Engineer: The target is a phosphopantetheine-binding protein from Paenibacillus: MNRDQCKQQLLEVMRTKLNLHHIERLEEKMHLQEELRIDSVTLIQLLVYIELEMGYEVPDEDIEPSTFKTVEGLIDFIATLERNDLHQVSVQSNTEDKQ

The starting binder is a nanobody: EVQLVESGGGLVQAGDSLRLSCTASGRRYSNKNKAWFRQAPGKEREFVSVIRMKKGTTDYADSVRGRFSISADSAKNTVYLQMNSLKPEDTAVYYCAVVPFDVPDLSHVQAAVSHWGQGTQVTVSS

A model of the two together, with the target as the first chain:
Amino acid sequence: MNRDQCKQQLLEVMRTKLNLHHIERLEEKMHLQEELRIDSVTLIQLLVYIELEMGYEVPDEDIEPSTFKTVEGLIDFIATLERNDLHQVSVQSNTEDKQ
Amino acid sequence: EVQLVESGGGLVQAGDSLRLSCTASGRRYSNKNKAWFRQAPGKEREFVSVIRMKKGTTDYADSVRGRFSISADSAKNTVYLQMNSLKPEDTAVYYCAVVPFDVPDLSHVQAAVSHWGQGTQVTVSS
């Protein structure tokens, strides 16, 4: 997924799943907490939705929200993640009932 | 898509023990951390305990530490909460949860929940 697609998916999650309707667009230089008003609790929830809605595997290690400063930093983090299609057998295959 | 089903709740007397179970449908989240929360009438849901499935470590809210014990049987896709020395203040609906990653601050664990069970009632009479 390219960076522009990642921004658009993040924006959609922020607006539709986290109800952050004050956010109308994302620029990579924007600060998550100071400019976008995404507090630590909301940022943790965003990471949950990055896994659930955007199809990434967030590592199960300790996640400290304060390490994410900007939209750029968050996109860089997402670029390091594995895709969920490594979880299980066969989501890409056309065999649906054998799972 | 995953469903968490809690069982084992009931009415007991103060000082009694009770064991809750939480069984997950399917194996997709078998290695993800699991937690118990509870919600008393008129109160906010609060953290009770977490088990880190890969690491095997556990943690507890201060109010239950030493009385409650979380464990898992991965072959059965089931997590347990052993509750000893129950008090009337333990009365609540108890919820099982999937927590896909750790957060260092236990007050933030609820924000990291991806899936909730429907809950099981525990009532402790004096």

How does it sit?

Analyst: Every structure and outcome here comes from computational prediction, not measurement. Numbering runs sequentially along each chain, with no antibody scheme.

CDR3 supplies most of the interface. Its Phe101 lies among the target's helical Ile44, Leu47 and Val48 and loop residues Val58, Asp60 and Ile63. Binder Val103, His108 and Ala111 also meet target Ile44, while binder Ser114 and His115 rest against target Leu52. From CDR1, Lys32 forms salt bridges with target Glu51 and Glu57, and from CDR2, Lys54 pairs with target Asp60.

Engineer: What does the binder mutation Gln110Glu do?

Analyst: Gln110, in CDR3, has no lasting contact with the target. The mutation is predicted to be neutral and is not kept. Glutamate makes no steady contact either, which probably explains why its charge matters little.

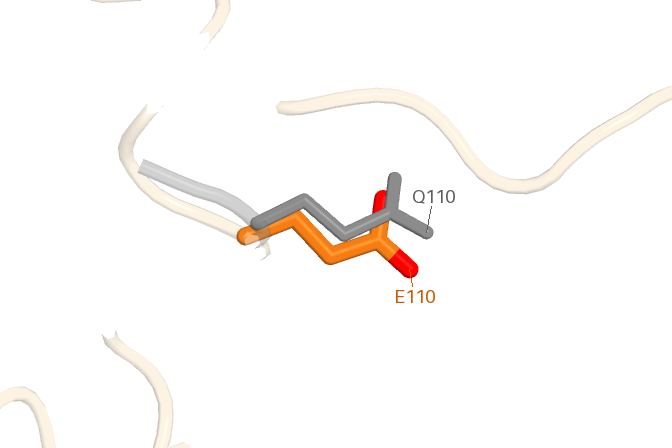
Gln110Glu is shown with the old side chain gray and the new one orange; target residues, blue in close-ups, are too distant to appear. The close-ups each come from a single predicted structure, whose polar contacts are dashed; some don't hold up in repeat predictions, and the text doesn't count them.

Engineer: And Ala112Met?

Analyst: Ala112 in CDR3 just grazes target Ile44 and Val48. This is predicted to be strongly deleterious, and the mutant has no reliable placement on the target. There may be too little room beside the helix for methionine.

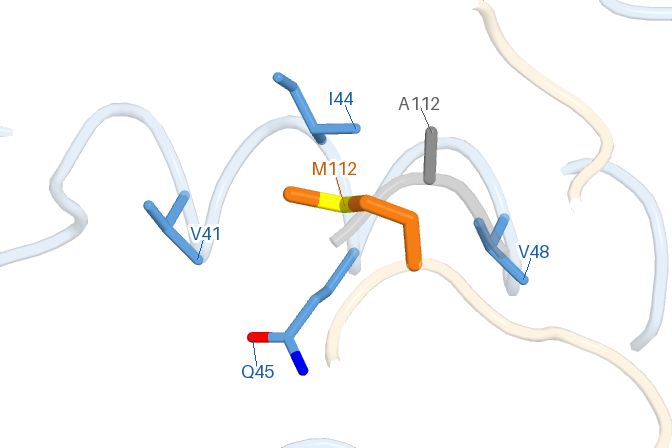
Ala112Met is shown with target Val41, Ile44, Gln45 and Val48.

Engineer: What about Pro100Tyr+Asp102Glu+Ala111Asn, all in CDR3?

Analyst: Pro100 brushes target Glu51, Val58 and Asp60. Asp102 lies against the like-charged target Asp62 and shares a backbone hydrogen bond with Ile63, while Ala111 sits on target Val41 and Ile44. The combination is predicted to be strongly deleterious, leaving no dependable pose. A bulky tyrosine or a polar asparagine on a hydrophobic surface could be responsible, but the effects cannot be separated.

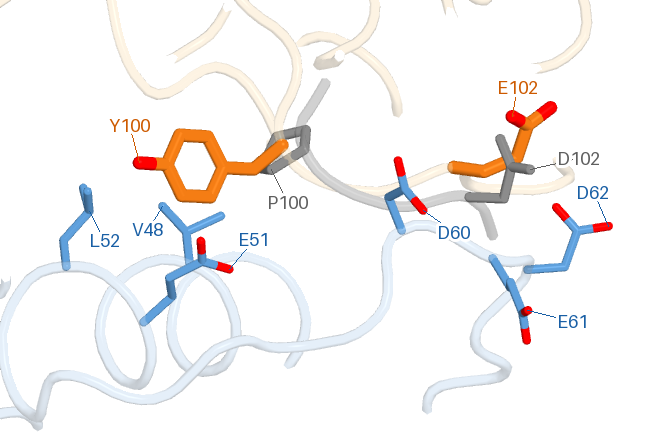
Asp102Glu and Pro100Tyr are shown with target Val48, Glu51, Leu52 and Asp60 to Asp62.

Engineer: How does Ala111Leu fare alone?

Analyst: It enlarges the side chain facing target Val41 and Ile44, and is predicted to be strongly deleterious. Leucine keeps Val41 but loses Ile44, although binder Lys32 gains a hydrogen bond to the target's Val58 backbone. Leucine suits the surface chemically, so its size is the likelier problem.

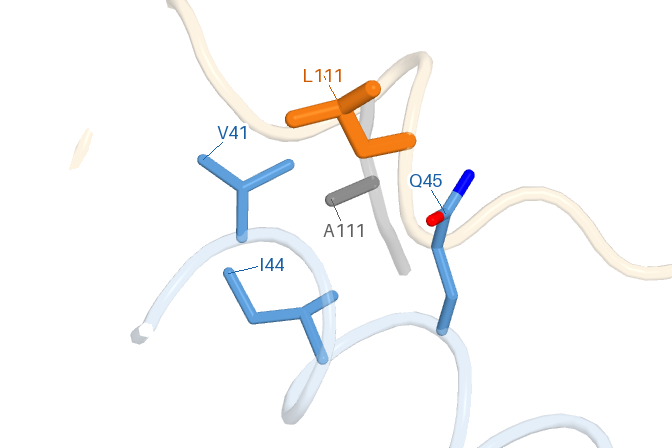
Ala111Leu is shown with target Val41, Ile44 and Gln45.

Engineer: And Ala111Gly?

Analyst: That removes the methyl group touching the same residues. It too is predicted to be strongly deleterious, with no trustworthy pose. Glycine gives up packing and may loosen the loop. Taken with leucine, it suggests a close fit around alanine, which stays.

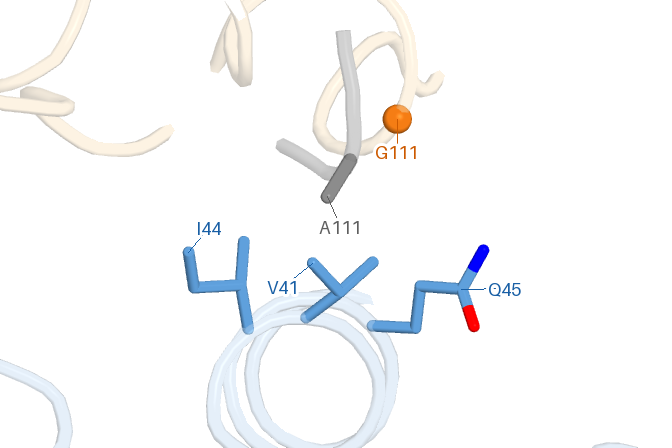
Ala111Gly is shown beside target Val41, Ile44 and Gln45.

Engineer: What happens with Lys32Arg?

Analyst: Lys32 is the CDR1 partner of target Glu51 and Glu57. The mutation is predicted to be beneficial, and this mutant becomes the working design. Arginine keeps those salt bridges and adds a hydrogen bond to the target's Val58 backbone. Its broad guanidinium group can donate hydrogen bonds in several directions, plausibly serving the acids and the backbone together.

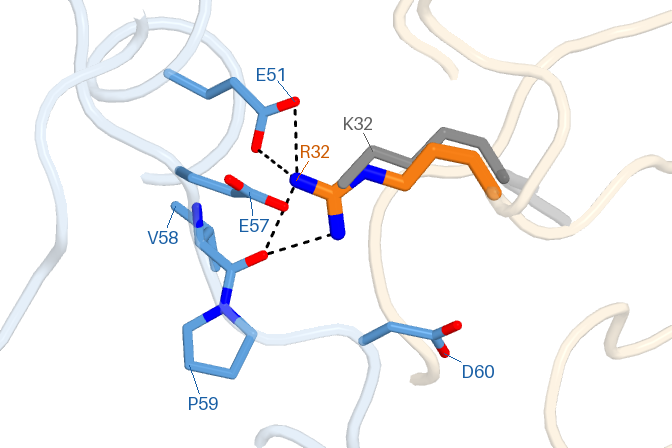
Lys32Arg is shown with target Glu51 and Glu57 to Asp60.

Engineer: From there, what does Tyr29Phe+Asn31Asp+Arg32Ser do?

Analyst: In CDR1, Tyr29 lightly touches target Glu51 and Leu52, Asn31 grazes target Asp60, and Arg32 has the contacts just described. The set is predicted to be strongly deleterious. Phe29 and Ser32 make no steady contact, Asp31 still grazes Asp60, and binder Arg28 comes off target Leu86. Removing a positive charge and adding a negative one probably suits this acidic surface poorly, though no mutation is isolated.

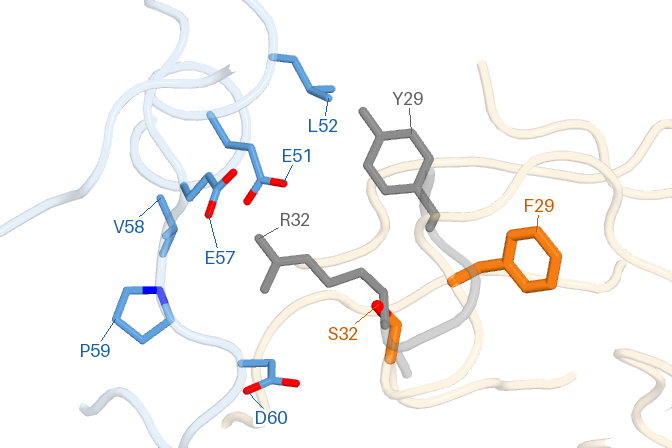
Arg32Ser and Tyr29Phe are shown with target Glu51, Leu52 and Glu57 to Asp60.

Engineer: And Arg32His+Pro100Arg+His108Thr?

Analyst: Arg32 engages target Glu51, Glu57 and Val58, Pro100 skims target Glu51 and the nearby loop, and His108 rests on target Ile44. This mutant is predicted to be deleterious. Arg100 takes over the Glu51 salt bridge and Val58 hydrogen bond, His32 hydrogen-bonds to target Asp60, and Thr108 keeps Ile44. However, binder Phe101 loses Ile44, and binder Asp102 loses a backbone bond that the working design makes to target Glu61. Relocating the arginine may displace CDR3, but the other changes could contribute.

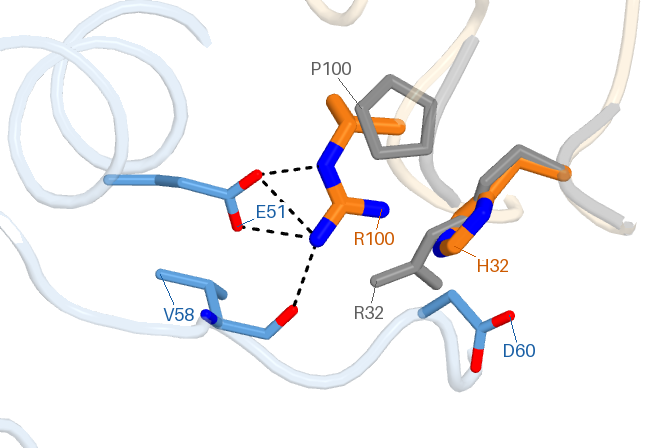
Pro100Arg and Arg32His are shown with target Glu51, Val58 and Asp60, with the old binder laid onto the new pose.

Engineer: What about Arg28Ser+Ser114Ala+His115Asn?

Analyst: Arg28 in CDR1 hydrogen-bonds to target Asn84 and lies against Leu86. In CDR3, Ser114 meets target Leu52, which His115 now only brushes. Together the mutations are predicted to be deleterious. Ala114 retains Leu52, but Ser28 and Asn115 have no steady partners, and binder Arg32 loses target Glu57. These peripheral contacts may collectively support the central ones.

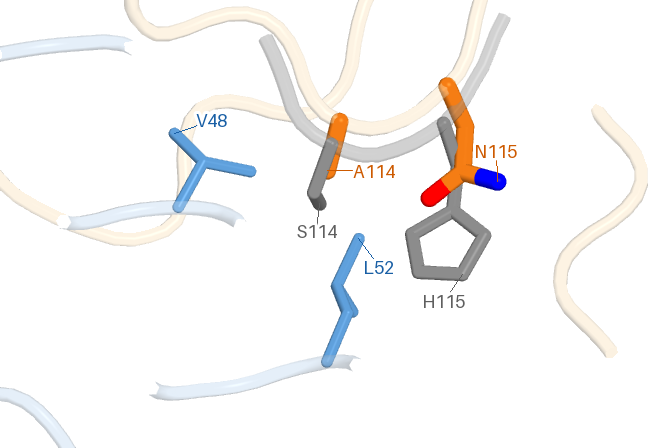
Ser114Ala and His115Asn are shown with target Val48 and Leu52.

Engineer: How does Arg28Leu+Phe101Val+Ala112Leu come out?

Analyst: Arg28 reaches target Asn84 and Leu86, Phe101 fills the hydrophobic patch between helix and loop, and Ala112 grazes target Ile44 and Val48. The change is predicted to be strongly deleterious, and no convincing pose emerges. Valine may underfill the patch while Leu112 crowds the helix, as methionine seems to there.

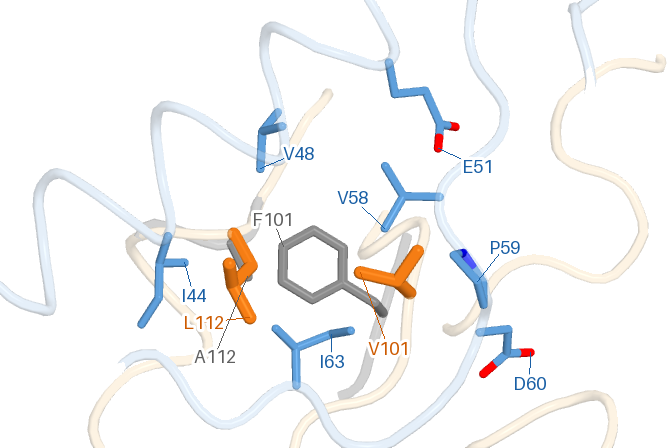
Phe101Val and Ala112Leu are laid onto the earlier design's pose, with target residues including Ile44, Val48, Val58 and Ile63.

Engineer: And Arg28Asn+Arg32Ile+Phe101Leu?

Analyst: This replaces the same Arg28 and Phe101, along with the arginine bridging target Glu51 and Glu57. It is predicted to be strongly deleterious, again without a reliable pose. Losing positive charges and the aromatic ring probably costs both charge pairing and packing, in unknown proportions.

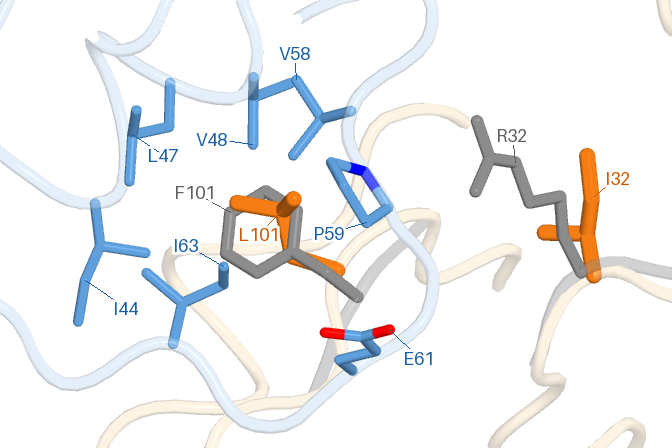
Phe101Leu and Arg32Ile are laid onto the earlier design's pose, with target residues including Ile44, Leu47, Val58 and Ile63.

Engineer: What does Phe101Trp do by itself?

Analyst: Phe101 contacts target Ile44, Leu47, Val48, Val58, Asp60 and Ile63. The larger ring is predicted to be strongly deleterious. Tryptophan reaches target Phe77 but gives up Ile44 and Asp60. Binder Arg28, Arg32 and Asp102 also lose their links to target Leu86, Glu57 and Glu61, respectively. Accommodating the indole apparently shifts the surrounding interface.

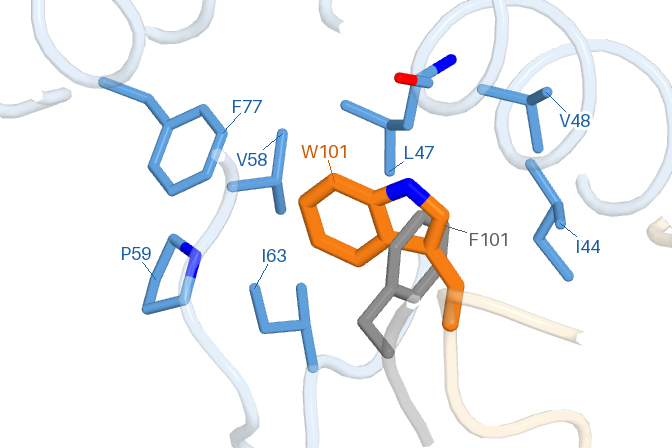
Phe101Trp is shown with target residues including Ile44, Leu47, Val48, Ile63 and Phe77.

Engineer: And Pro100Leu?

Analyst: Pro100 makes only glancing contact with target Glu51, Val58, Pro59 and Asp60. Leucine is predicted to be beneficial and joins the working design. It settles against target Val48 and Glu51, binder His108 gains target Val41, and a backbone bond from binder Asp102 moves from target Glu61 to Asp60. Leucine probably fills space that proline leaves open, and may also let the backbone adjust.

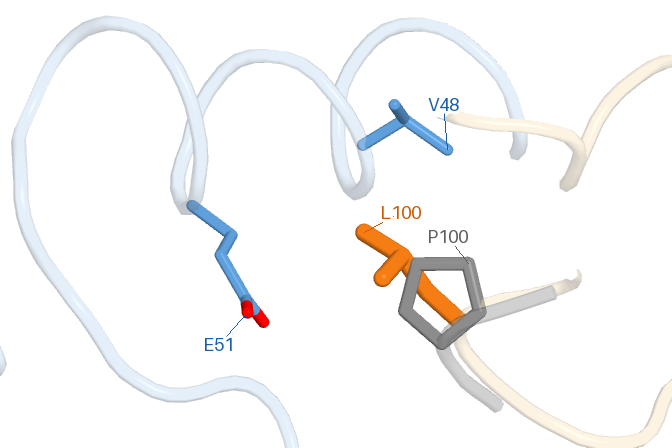
Pro100Leu is shown with target Val48 and Glu51.

Engineer: What does the reversal Arg32Lys do in this setting?

Analyst: Here Arg32 pairs with target Glu51 and hydrogen-bonds to the Val58 backbone. Reverting is predicted to be deleterious, so arginine stays. Lysine merely brushes target Val58 and Asp60. Binder Val103 loses target Ile44, and binder His108 loses target Val41, which binder Ala111 picks up. This suggests again that arginine's shape matters beyond its charge.

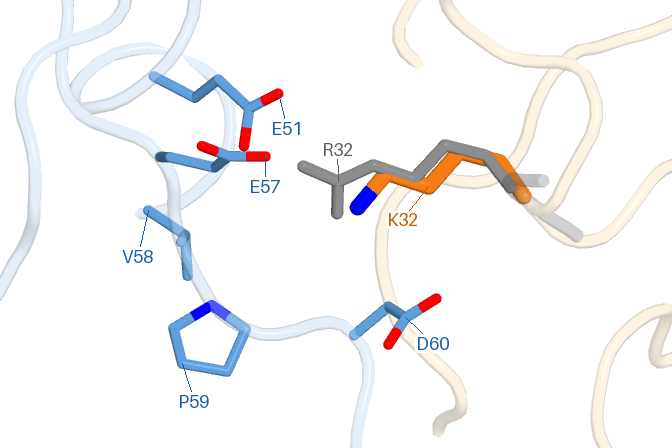
Arg32Lys is shown with target Glu51 and Glu57 to Asp60.

Engineer: What about Ser30Gly+Asp102Phe+Val109Leu?

Analyst: Ser30 in CDR1 and Val109 in CDR3 have no steady target contacts. Asp102 bonds backbone to backbone with target Asp60 and Ile63, while its charge sits near Asp62. The set is predicted to be beneficial and is carried forward whole.

Phe102 lies against target Asp62, with backbone bonds to Glu61 and Ile63; Gly30 and Leu109 still lack steady contacts. Binder Arg52 gains a salt bridge to Asp62, and binder Asn33 a hydrogen bond to Asp60, which binder Lys54 and Phe101 release. Relief of charge repulsion is a plausible reason, but Asp102Phe never appears alone, so the credit belongs to the set.

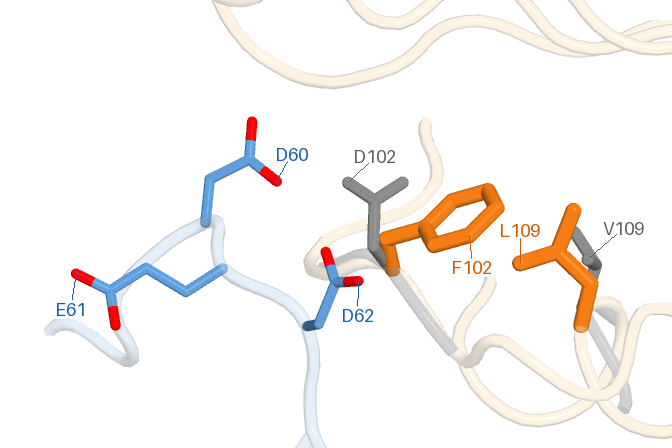
Asp102Phe and Val109Leu are shown with target Asp60, Glu61 and Asp62.

Engineer: And Arg32Tyr?

Analyst: Arg32 now bridges target Glu51 and Glu57, bonds to the Val58 backbone and leans on Asp60. Tyrosine is predicted to be strongly deleterious. It makes only a hydrogen bond to Glu51, and binder Pro104 replaces Phe102 against target Asp62. A neutral ring cannot form salt bridges, which likely explains much of the loss.

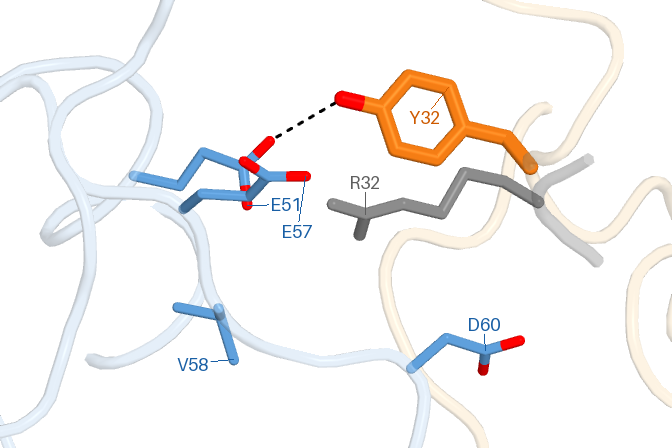
Arg32Tyr is shown with target Glu51, Glu57, Val58 and Asp60.

Engineer: Which design is best overall?

Analyst: Ser30Gly+Lys32Arg+Pro100Leu+Asp102Phe+Val109Leu is predicted to be strongly beneficial relative to the start, with a confidently modelled interface: EVQLVESGGGLVQAGDSLRLSCTASGRRYGNRNKAWFRQAPGKEREFVSVIRMKKGTTDYADSVRGRFSISADSAKNTVYLQMNSLKPEDTAVYYCAVVLFFVPDLSHLQAAVSHWGQGTQVTVSS

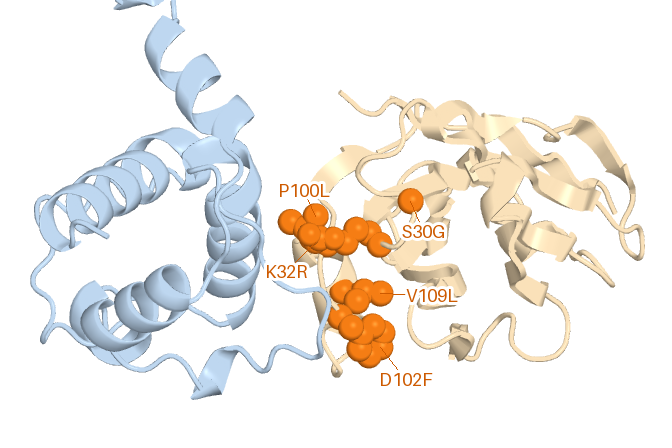
The final complex is shown with the target pale blue, the binder pale orange and side chains that differ from the start as orange spheres.

Engineer: What does this target want from a binder?

Analyst: The predictions favor a closely fitted hydrophobic CDR3 bordered by positive charge. On the binder, that means phenylalanine at 101 between the target's helix and loop, leucine at 100 against target Val48 and Glu51, and alanine at 111 and 112 beside the helix. At binder position 32 they favor arginine, which reaches both the target's glutamates and its Val58 backbone. Binder position 102 pairs with the target's loop backbone, and an uncharged side chain may suit it, though that evidence comes from a combined mutant.

They disfavor tryptophan at 101, extra bulk at 111 or 112, glycine at 111, and replacing Arg32, even with lysine. Acidic side chains facing the target's Asp60 to Asp62 stretch are probably best avoided too.